# Reading a minibinder's interface with Cse2/CasB

The surface this binder covers is mostly helical, with leucines and aromatic rings lying among charged side chains. It belongs to Cse2/CasB, a type I-E CRISPR-associated protein from Pseudomonadota.

Target sequence: MDTTPDARKEQRKSFDAAVFAWWGEMQPAAEQEGKPNRRGELAELKRCKTLEELLLNPRFQALRRALQQTGFGGEAKYPAMAAIAGVLARVKQTTDVSFPAWLAQAKTNGDPRLGELRFRRLMSCKSLPEAFPALIRILPLADHTAPVAALAHDIYYWNDKTRQRWTFAYYDTLGE

Starting binder, 63 residues: MTRKERLGKKYLKKFKKDSNPEDLELYKIFIKNALKHAEPDFSEKTIKDDVIFMAKFFKLLHK

The two are predicted to dock like this:
Amino acid sequence: MDTTPDARKEQRKSFDAAVFAWWGEMQPAAEQEGKPNRRGELAELKRCKTLEELLLNPRFQALRRALQQTGFGGEAKYPAMAAIAGVLARVKQTTDVSFPAWLAQAKTNGDPRLGELRFRRLMSCKSLPEAFPALIRILPLADHTAPVAALAHDIYYWNDKTRQRWTFAYYDTLGE
Amino acid sequence: MTRKERLGKKYLKKFKKDSNPEDLELYKIFIKNALKHAEPDFSEKTIKDDVIFMAKFFKLLHK
């Protein structure tokens, strides 16, 4: 894989486009555009509560195939791709706001969408088998809203640097 | 015999030769799943890749 700055930008663009297209196939607008109705497949995907339950899911297989065509999806990333599929199945609306900042936003009562204790608990999930169940439980608190491609990329690289960036973004937003 | 049925039997026979009994039951499940969800114009390569992926992911999940 070419690692120049320009090659990394193109690779990132391809990743984002593949994720967004896959997510869009399951949205109501796809049916209005004459594309296949995937409501049943989406419902099956939303019933998956662990990474193991995603193993046989056809929408996950579709995402895996799409990402592998862009040069992503190596074996080390199989858990990440499964987590992306399961989490994004529960996202109904995209946003330009980073997900940690979205979680820190004050509701009408002044409290953040996700409280500090629960956010710290999420940041303690260092593996994707741990993080996935936590993330899917958080999405109702986020009004099923997340930055689709950016969230997918952060899950794909669920490492110490990503969690550190999330922590900074959350606390930079908290109380605003 | 449909194309899906023929391919299912072909892959099961191949895996019987190369697998211990425990793995064979898993490959039956993966083959059946891949063929069940295959598009009408699916390629044999896509089915093979899907089954190999499921086997590798299963191994990672239970490592």

All structures and outcomes here are computed by modelling the complex, and none is measured. Each variant mutates the best design so far and is compared with it.

## Variant 1

Could you tell me whether p.Asn33Val + p.Phe53Tyr improves predicted affinity?

Prediction: No, affinity drops sharply.

The binder's Asn33, in helix 2, hydrogen-bonds to the backbone of target Leu56, which a valine side chain cannot do. Its Phe53, in helix 3, rests against target Phe60, Gln61, Arg64 and Tyr78, where an added hydroxyl may not fit. No reliable pose emerges, and either mutation could be responsible.

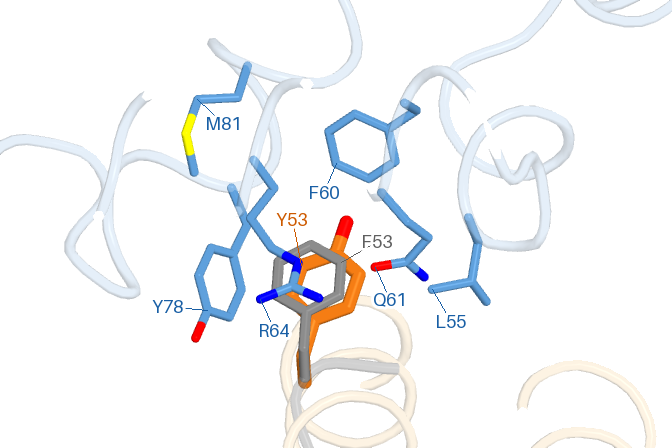
Binder p.Phe53Tyr near target Phe60, Gln61, Arg64 and Tyr78, with the old side chain gray, the new one orange and target residues blue. The close-ups each come from a single predicted structure, whose polar contacts are dashed; only those that persist from model to model count as bonds in the text.

## Variant 2

Is p.Leu60His worth synthesizing for tighter binding?

Prediction: Yes, likely worth it.

Histidine keeps leucine's contact with target Pro79. Elsewhere, binder Met54 reaches target Gln61, while binder Lys56 stops packing against target Glu75 but keeps their salt bridge. These small shifts do not clearly explain the gain. His60 is carried forward.

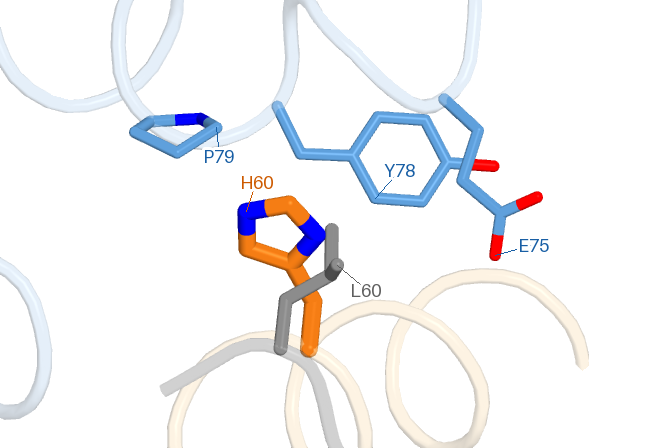
Binder p.Leu60His beside target Glu75, Tyr78 and Pro79.

## Variant 3

Does p.Met54Ile + p.Phe58Tyr confer improved recognition of the target?

Prediction: No, recognition worsens greatly.

In helix 3, binder Met54 touches target Gln61 and binder Phe58 touches target Leu55. One mutation stiffens a flexible side chain and the other adds a hydroxyl. The variant cannot be placed with confidence, and we cannot separate their effects.

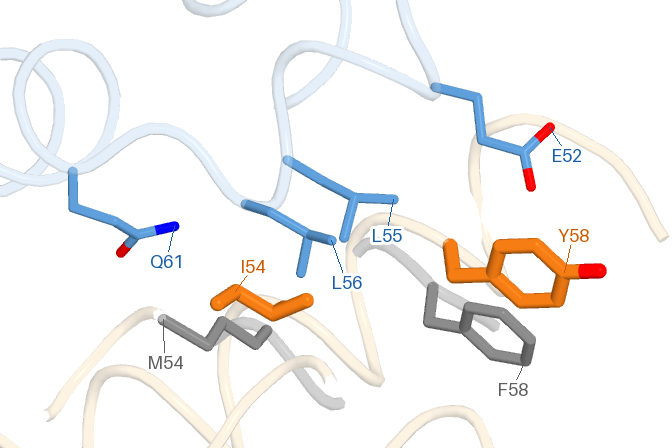
Binder p.Met54Ile + p.Phe58Tyr with target Glu52, Leu55, Leu56 and Gln61.

## Variant 4

Does predicted affinity improve with p.Pro21Asp + p.Leu24Phe + p.Phe58Tyr + p.His60Ile?

Prediction: Yes, affinity improves.

Binder positions 21 and 24, in helix 2, make no lasting target contact before or after. Tyr58 keeps a ring against target Leu55, and Ile60 moves from target Pro79 to Tyr78, a reasonable partner for a nonpolar side chain. Binder Leu61 gains target Leu51, while binder Met54 loses target Gln61. All four mutations are kept, with no individual credit.

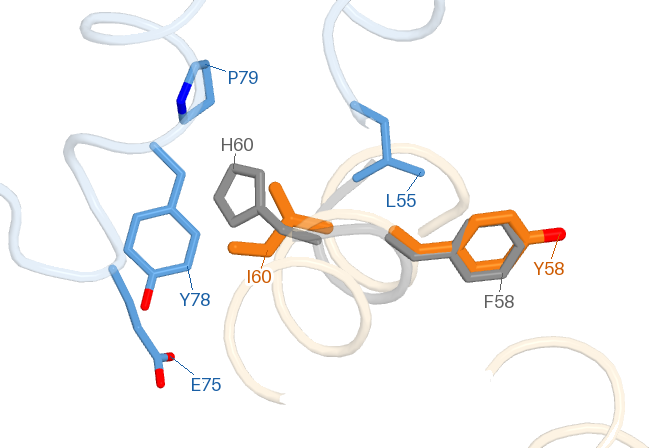
Binder p.His60Ile + p.Phe58Tyr with target Leu55, Glu75, Tyr78 and Pro79.

## Variant 5

Would p.Phe53Ile + p.Leu61Glu be worth making?

Prediction: No, it probably binds far worse.

No credible pose remains. Isoleucine removes the broad ring at binder position 53. Binder Leu61 lies against target Leu51 and Glu52, so glutamate would bring negative charge beside a greasy residue and another acid. Both are plausible causes.

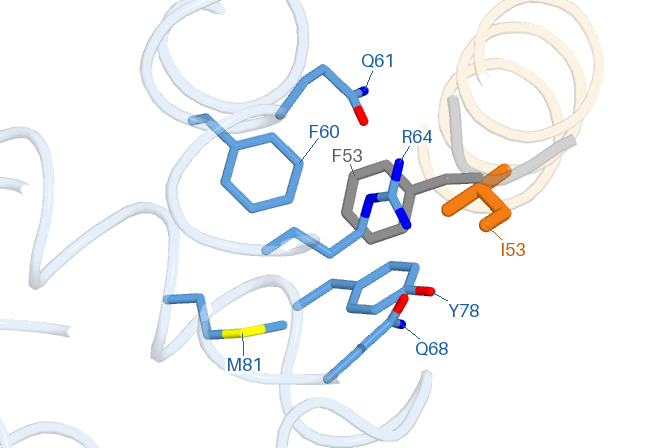
Binder p.Phe53Ile among target Phe60, Gln61, Arg64 and Tyr78.

## Variant 6

Is the target better recognized with p.Asp49Pro + p.Lys56His + p.Phe57Trp + p.Ile60Val?

Prediction: No, recognition is much poorer.

All four lie in helix 3, and the resulting pose is unreliable. Binder Phe57 nestles among target Leu55, Phe60, Tyr78, Pro79 and Ala82, where tryptophan may be too large. Proline could distort the helix, histidine may forfeit the salt bridge to target Glu75, and valine offers target Tyr78 less surface.

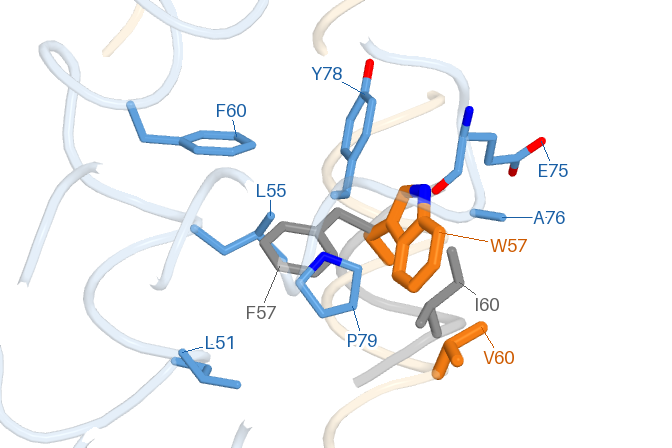
Binder p.Phe57Trp + p.Ile60Val with target Leu55, Phe60, Tyr78 and Pro79.

## Variant 7

Can you say whether p.Asp49Val + p.Phe57Pro raises predicted affinity?

Prediction: No, affinity falls steeply.

Binder Asp49 only grazes target Arg64, so Pro57 is the likelier culprit, though it is not tested alone. It removes the ring from a hydrophobic pocket and a backbone hydrogen bond from helix 3. No dependable pose is found.

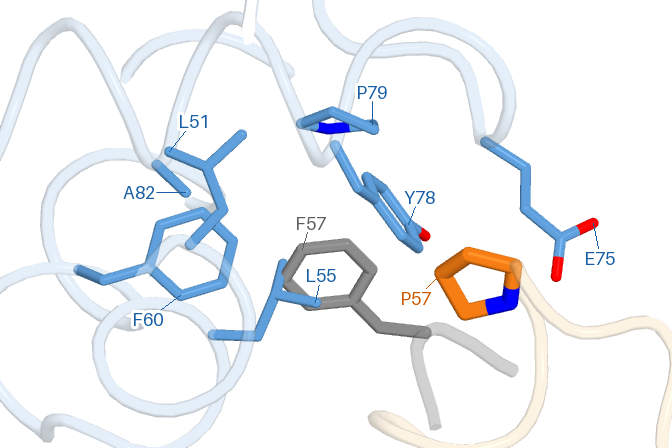
Binder p.Phe57Pro among target Leu55, Phe60, Tyr78, Pro79 and Ala82.

## Variant 8

If we want tighter binding, should we synthesize p.Met54Ile?

Prediction: No, it probably binds much worse.

Binder position 54 trades target Leu55 for Leu56, and the pose shifts. The binder loses Asn33's packing on target Leu56, Lys56's salt bridge to target Glu75 and His62's packing on target Glu52. A branched side chain apparently fits poorly where flexible methionine sits, which could also explain variant 3.

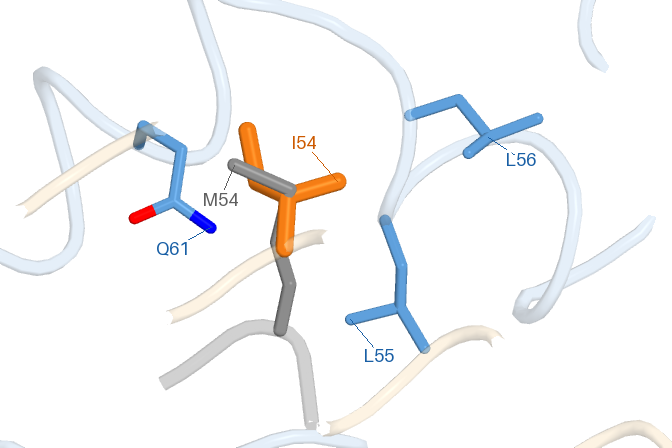
Binder p.Met54Ile beside target Leu55, Leu56 and Gln61.

## Variant 9

Does p.Glu39Asp + p.Ala55Phe + p.Ile60Leu + p.Lys63Gln improve recognition?

Prediction: No; recognition is essentially unaffected.

Shortening the binder's loop residue Glu39 loses a salt bridge to target Arg38, suggesting that this pair is dispensable. Leu60 touches target Pro79 instead of Tyr78, and binder Leu61 loses target Leu51. Binder positions 55 and 63 have no persistent contact either way. None of these mutations is kept.

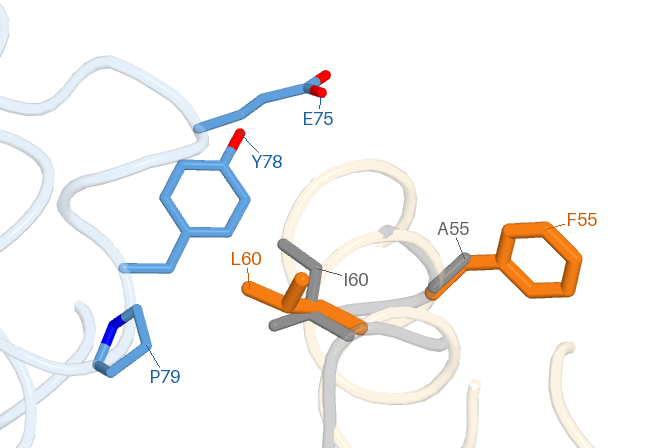
Binder p.Ile60Leu + p.Ala55Phe with target Glu75, Tyr78 and Pro79.

## Variant 10

Could you tell me whether p.Asp50Ser improves predicted affinity?

Prediction: No, affinity drops sharply.

Binder Asp50, in helix 3, forms salt bridges with target Arg64 and Arg65. Serine is polar but uncharged, and this mutation alone leaves no trustworthy pose. The charge pairing probably anchors the helix.

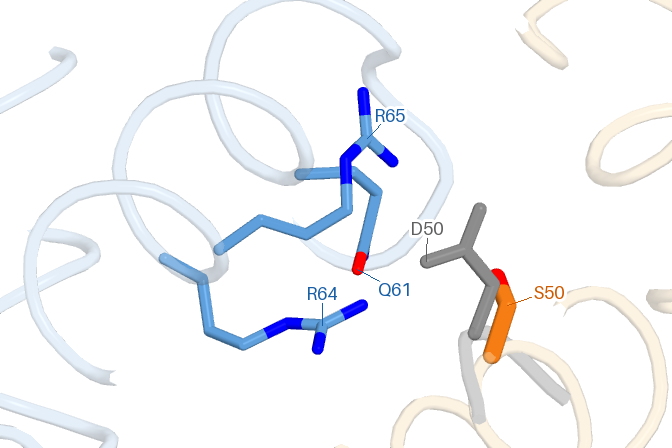
Binder p.Asp50Ser, laid onto the earlier pose, near target Gln61, Arg64 and Arg65.

## Variant 11

Is p.Asn33His + p.Glu39Thr a variant worth synthesizing?

Prediction: No, it probably binds far worse.

The pose becomes uncertain. Threonine cannot form a salt bridge with target Arg38, but variant 9 tolerates losing that bridge. Suspicion therefore leans toward binder His33, whose ring may not reproduce asparagine's hydrogen bond to the backbone of target Leu56.

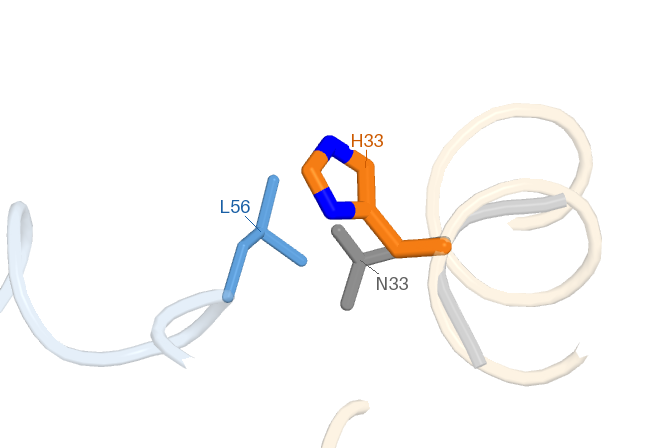
Binder p.Asn33His beside target Leu56.

## Variant 12

Does p.Asp50Tyr confer better recognition?

Prediction: No, recognition worsens greatly.

Again there is no reliable pose. Small serine and bulky tyrosine both fare badly at binder position 50, pointing to their shared lack of a negative charge for target Arg64 and Arg65.

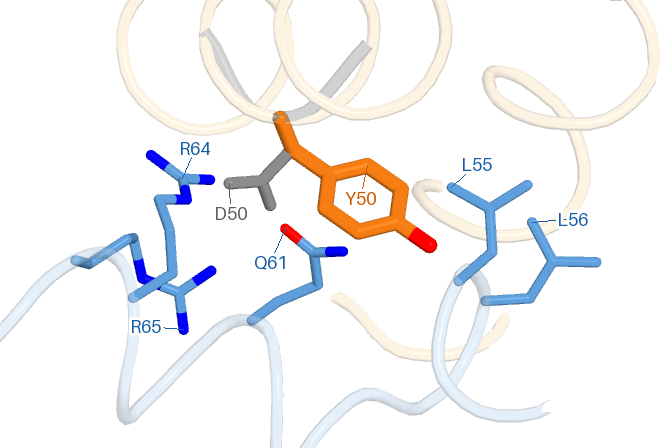
Binder p.Asp50Tyr, laid onto the earlier pose, near target Gln61, Arg64 and Arg65.

## Variant 13

Does predicted affinity rise with p.Thr46Ile + p.Lys48Leu?

Prediction: Yes, affinity improves.

Binder position 46, early in helix 3, still touches target Arg65, and isoleucine may better suit the hydrocarbon stretch of that arginine. Position 48 makes no lasting contact, though leucine could influence the helix. Binder Asp49 gains a salt bridge to target Arg64, and binder Met54 adds target Leu56 and Gln61. Both mutations go forward, sharing the credit.

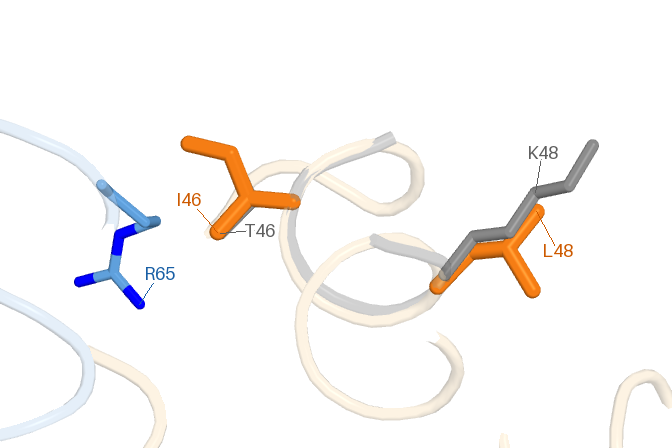
Binder p.Thr46Ile + p.Lys48Leu with target Arg65.

## Variant 14

Would p.Phe30Val + p.Glu39Arg + p.Asp49Asn + p.Lys56Arg repay synthesis?

Prediction: No, it probably binds much worse.

Valine shrinks binder Phe30, which covers target Leu55 and Leu56 from helix 2. Binder Arg39 could relieve repulsion from target Glu41 but would repel target Arg38. Asn49 gives up the charge facing target Arg64, while Arg56 retains the one facing target Glu75. With no convincing pose, the cause stays unresolved.

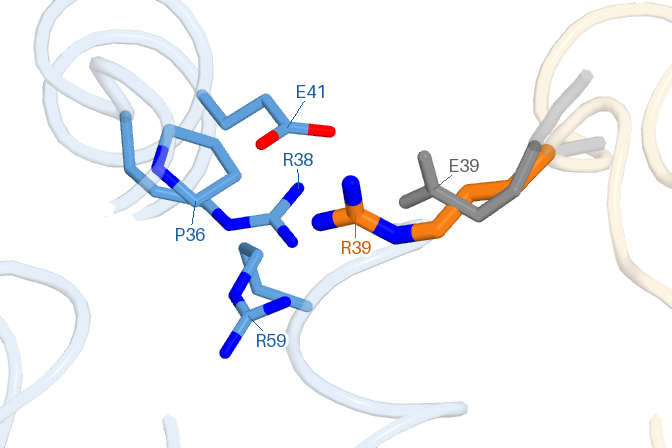
Binder p.Glu39Arg, laid onto the earlier pose, near target Arg38 and Glu41.

## Variant 15

Does p.Ile29Val + p.Ile46Ala sharpen recognition?

Prediction: No, recognition is far poorer.

Binder position 29 only brushes target Leu56 with either residue, whereas Ala46 loses target Arg65. Binder Asp49 also loses its bridge to target Arg64, and binder Met54 loses target Leu56. This suggests that bulk at 46 helps, although Val29 may contribute to the drop.

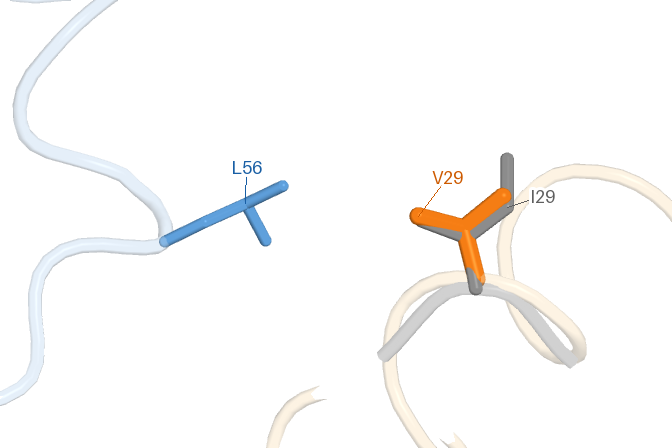
Binder p.Ile29Val beside target Leu56.

## Variant 16

Can you say whether p.Phe30Trp + p.Asp49Val + p.Tyr58Phe + p.Leu61Gly improves predicted affinity?

Prediction: No, affinity falls steeply.

No firm pose emerges. Binder Trp30 may crowd target Leu55 and Leu56, Val49 cannot pair with target Arg64, and Gly61 has no side chain for target Leu51 and Glu52. Phe58, which meets target Leu55 in the starting design, seems least suspect.

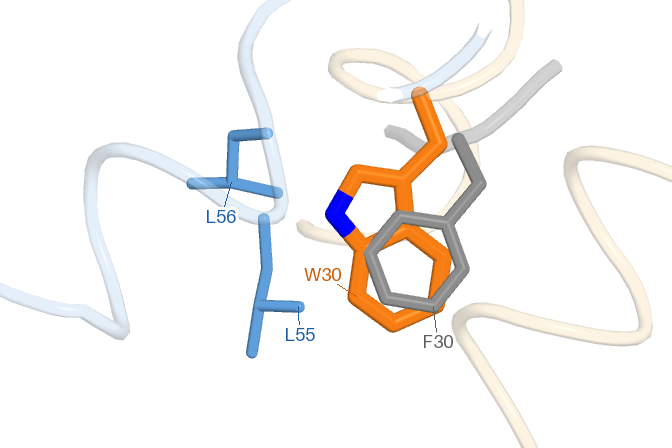
Binder p.Phe30Trp against target Leu55 and Leu56.

## Variant 17

Is p.Tyr11Phe worth synthesizing for tighter binding?

Prediction: Probably not; binding looks unchanged.

Binder position 11, in helix 1, has no lasting target contact with either ring. Binder Ile29 gains packing on target Leu56, and binder Phe42 replaces Ile46 against target Arg65. The bridge from binder Asp49 to target Arg64 disappears, so it seems inessential. Tyr11 stays.

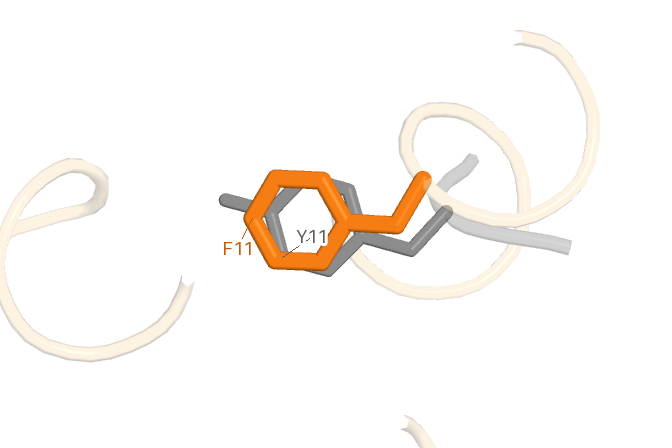
Binder p.Tyr11Phe, with no target residue close enough to draw.

## What this target wants

The best design overall is variant 13, carrying p.Pro21Asp + p.Leu24Phe + p.Thr46Ile + p.Lys48Leu + p.Phe58Tyr + p.Leu60Ile. Its interface is confidently modelled, and it is predicted to bind far better than the start.

Final sequence: MTRKERLGKKYLKKFKKDSNDEDFELYKIFIKNALKHAEPDFSEKIILDDVIFMAKFYKILHK

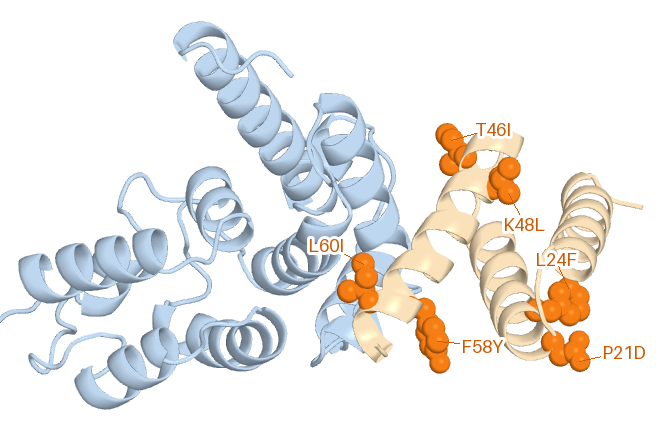
The final complex, with the target pale blue, the binder pale orange and side chains that differ from the start as orange spheres.

The predictions favor a binder led by helix 3. The clearest evidence is for a negative charge at binder position 50, facing target Arg64 and Arg65, and for flexible methionine at 54, beside target Leu55, Leu56 and Gln61.

Combined mutations suggest, less firmly, keeping binder Phe53 and Phe57 against the patch around target Phe60 and Tyr78, Phe30 over target Leu55 and Leu56, and Asn33 for its backbone hydrogen bond. They also favor substantial nonpolar side chains at binder positions 46, against target Arg65, and 61, against target Leu51. Binder Lys56 and His62 supply polar partners for target Glu75 and Glu52, while positions 58 and 60 accept some variety.

The predictions argue against neutralizing binder Asp50 or branching position 54 and, more tentatively, against resizing the phenylalanines at 30, 53 and 57 or putting proline into helix 3.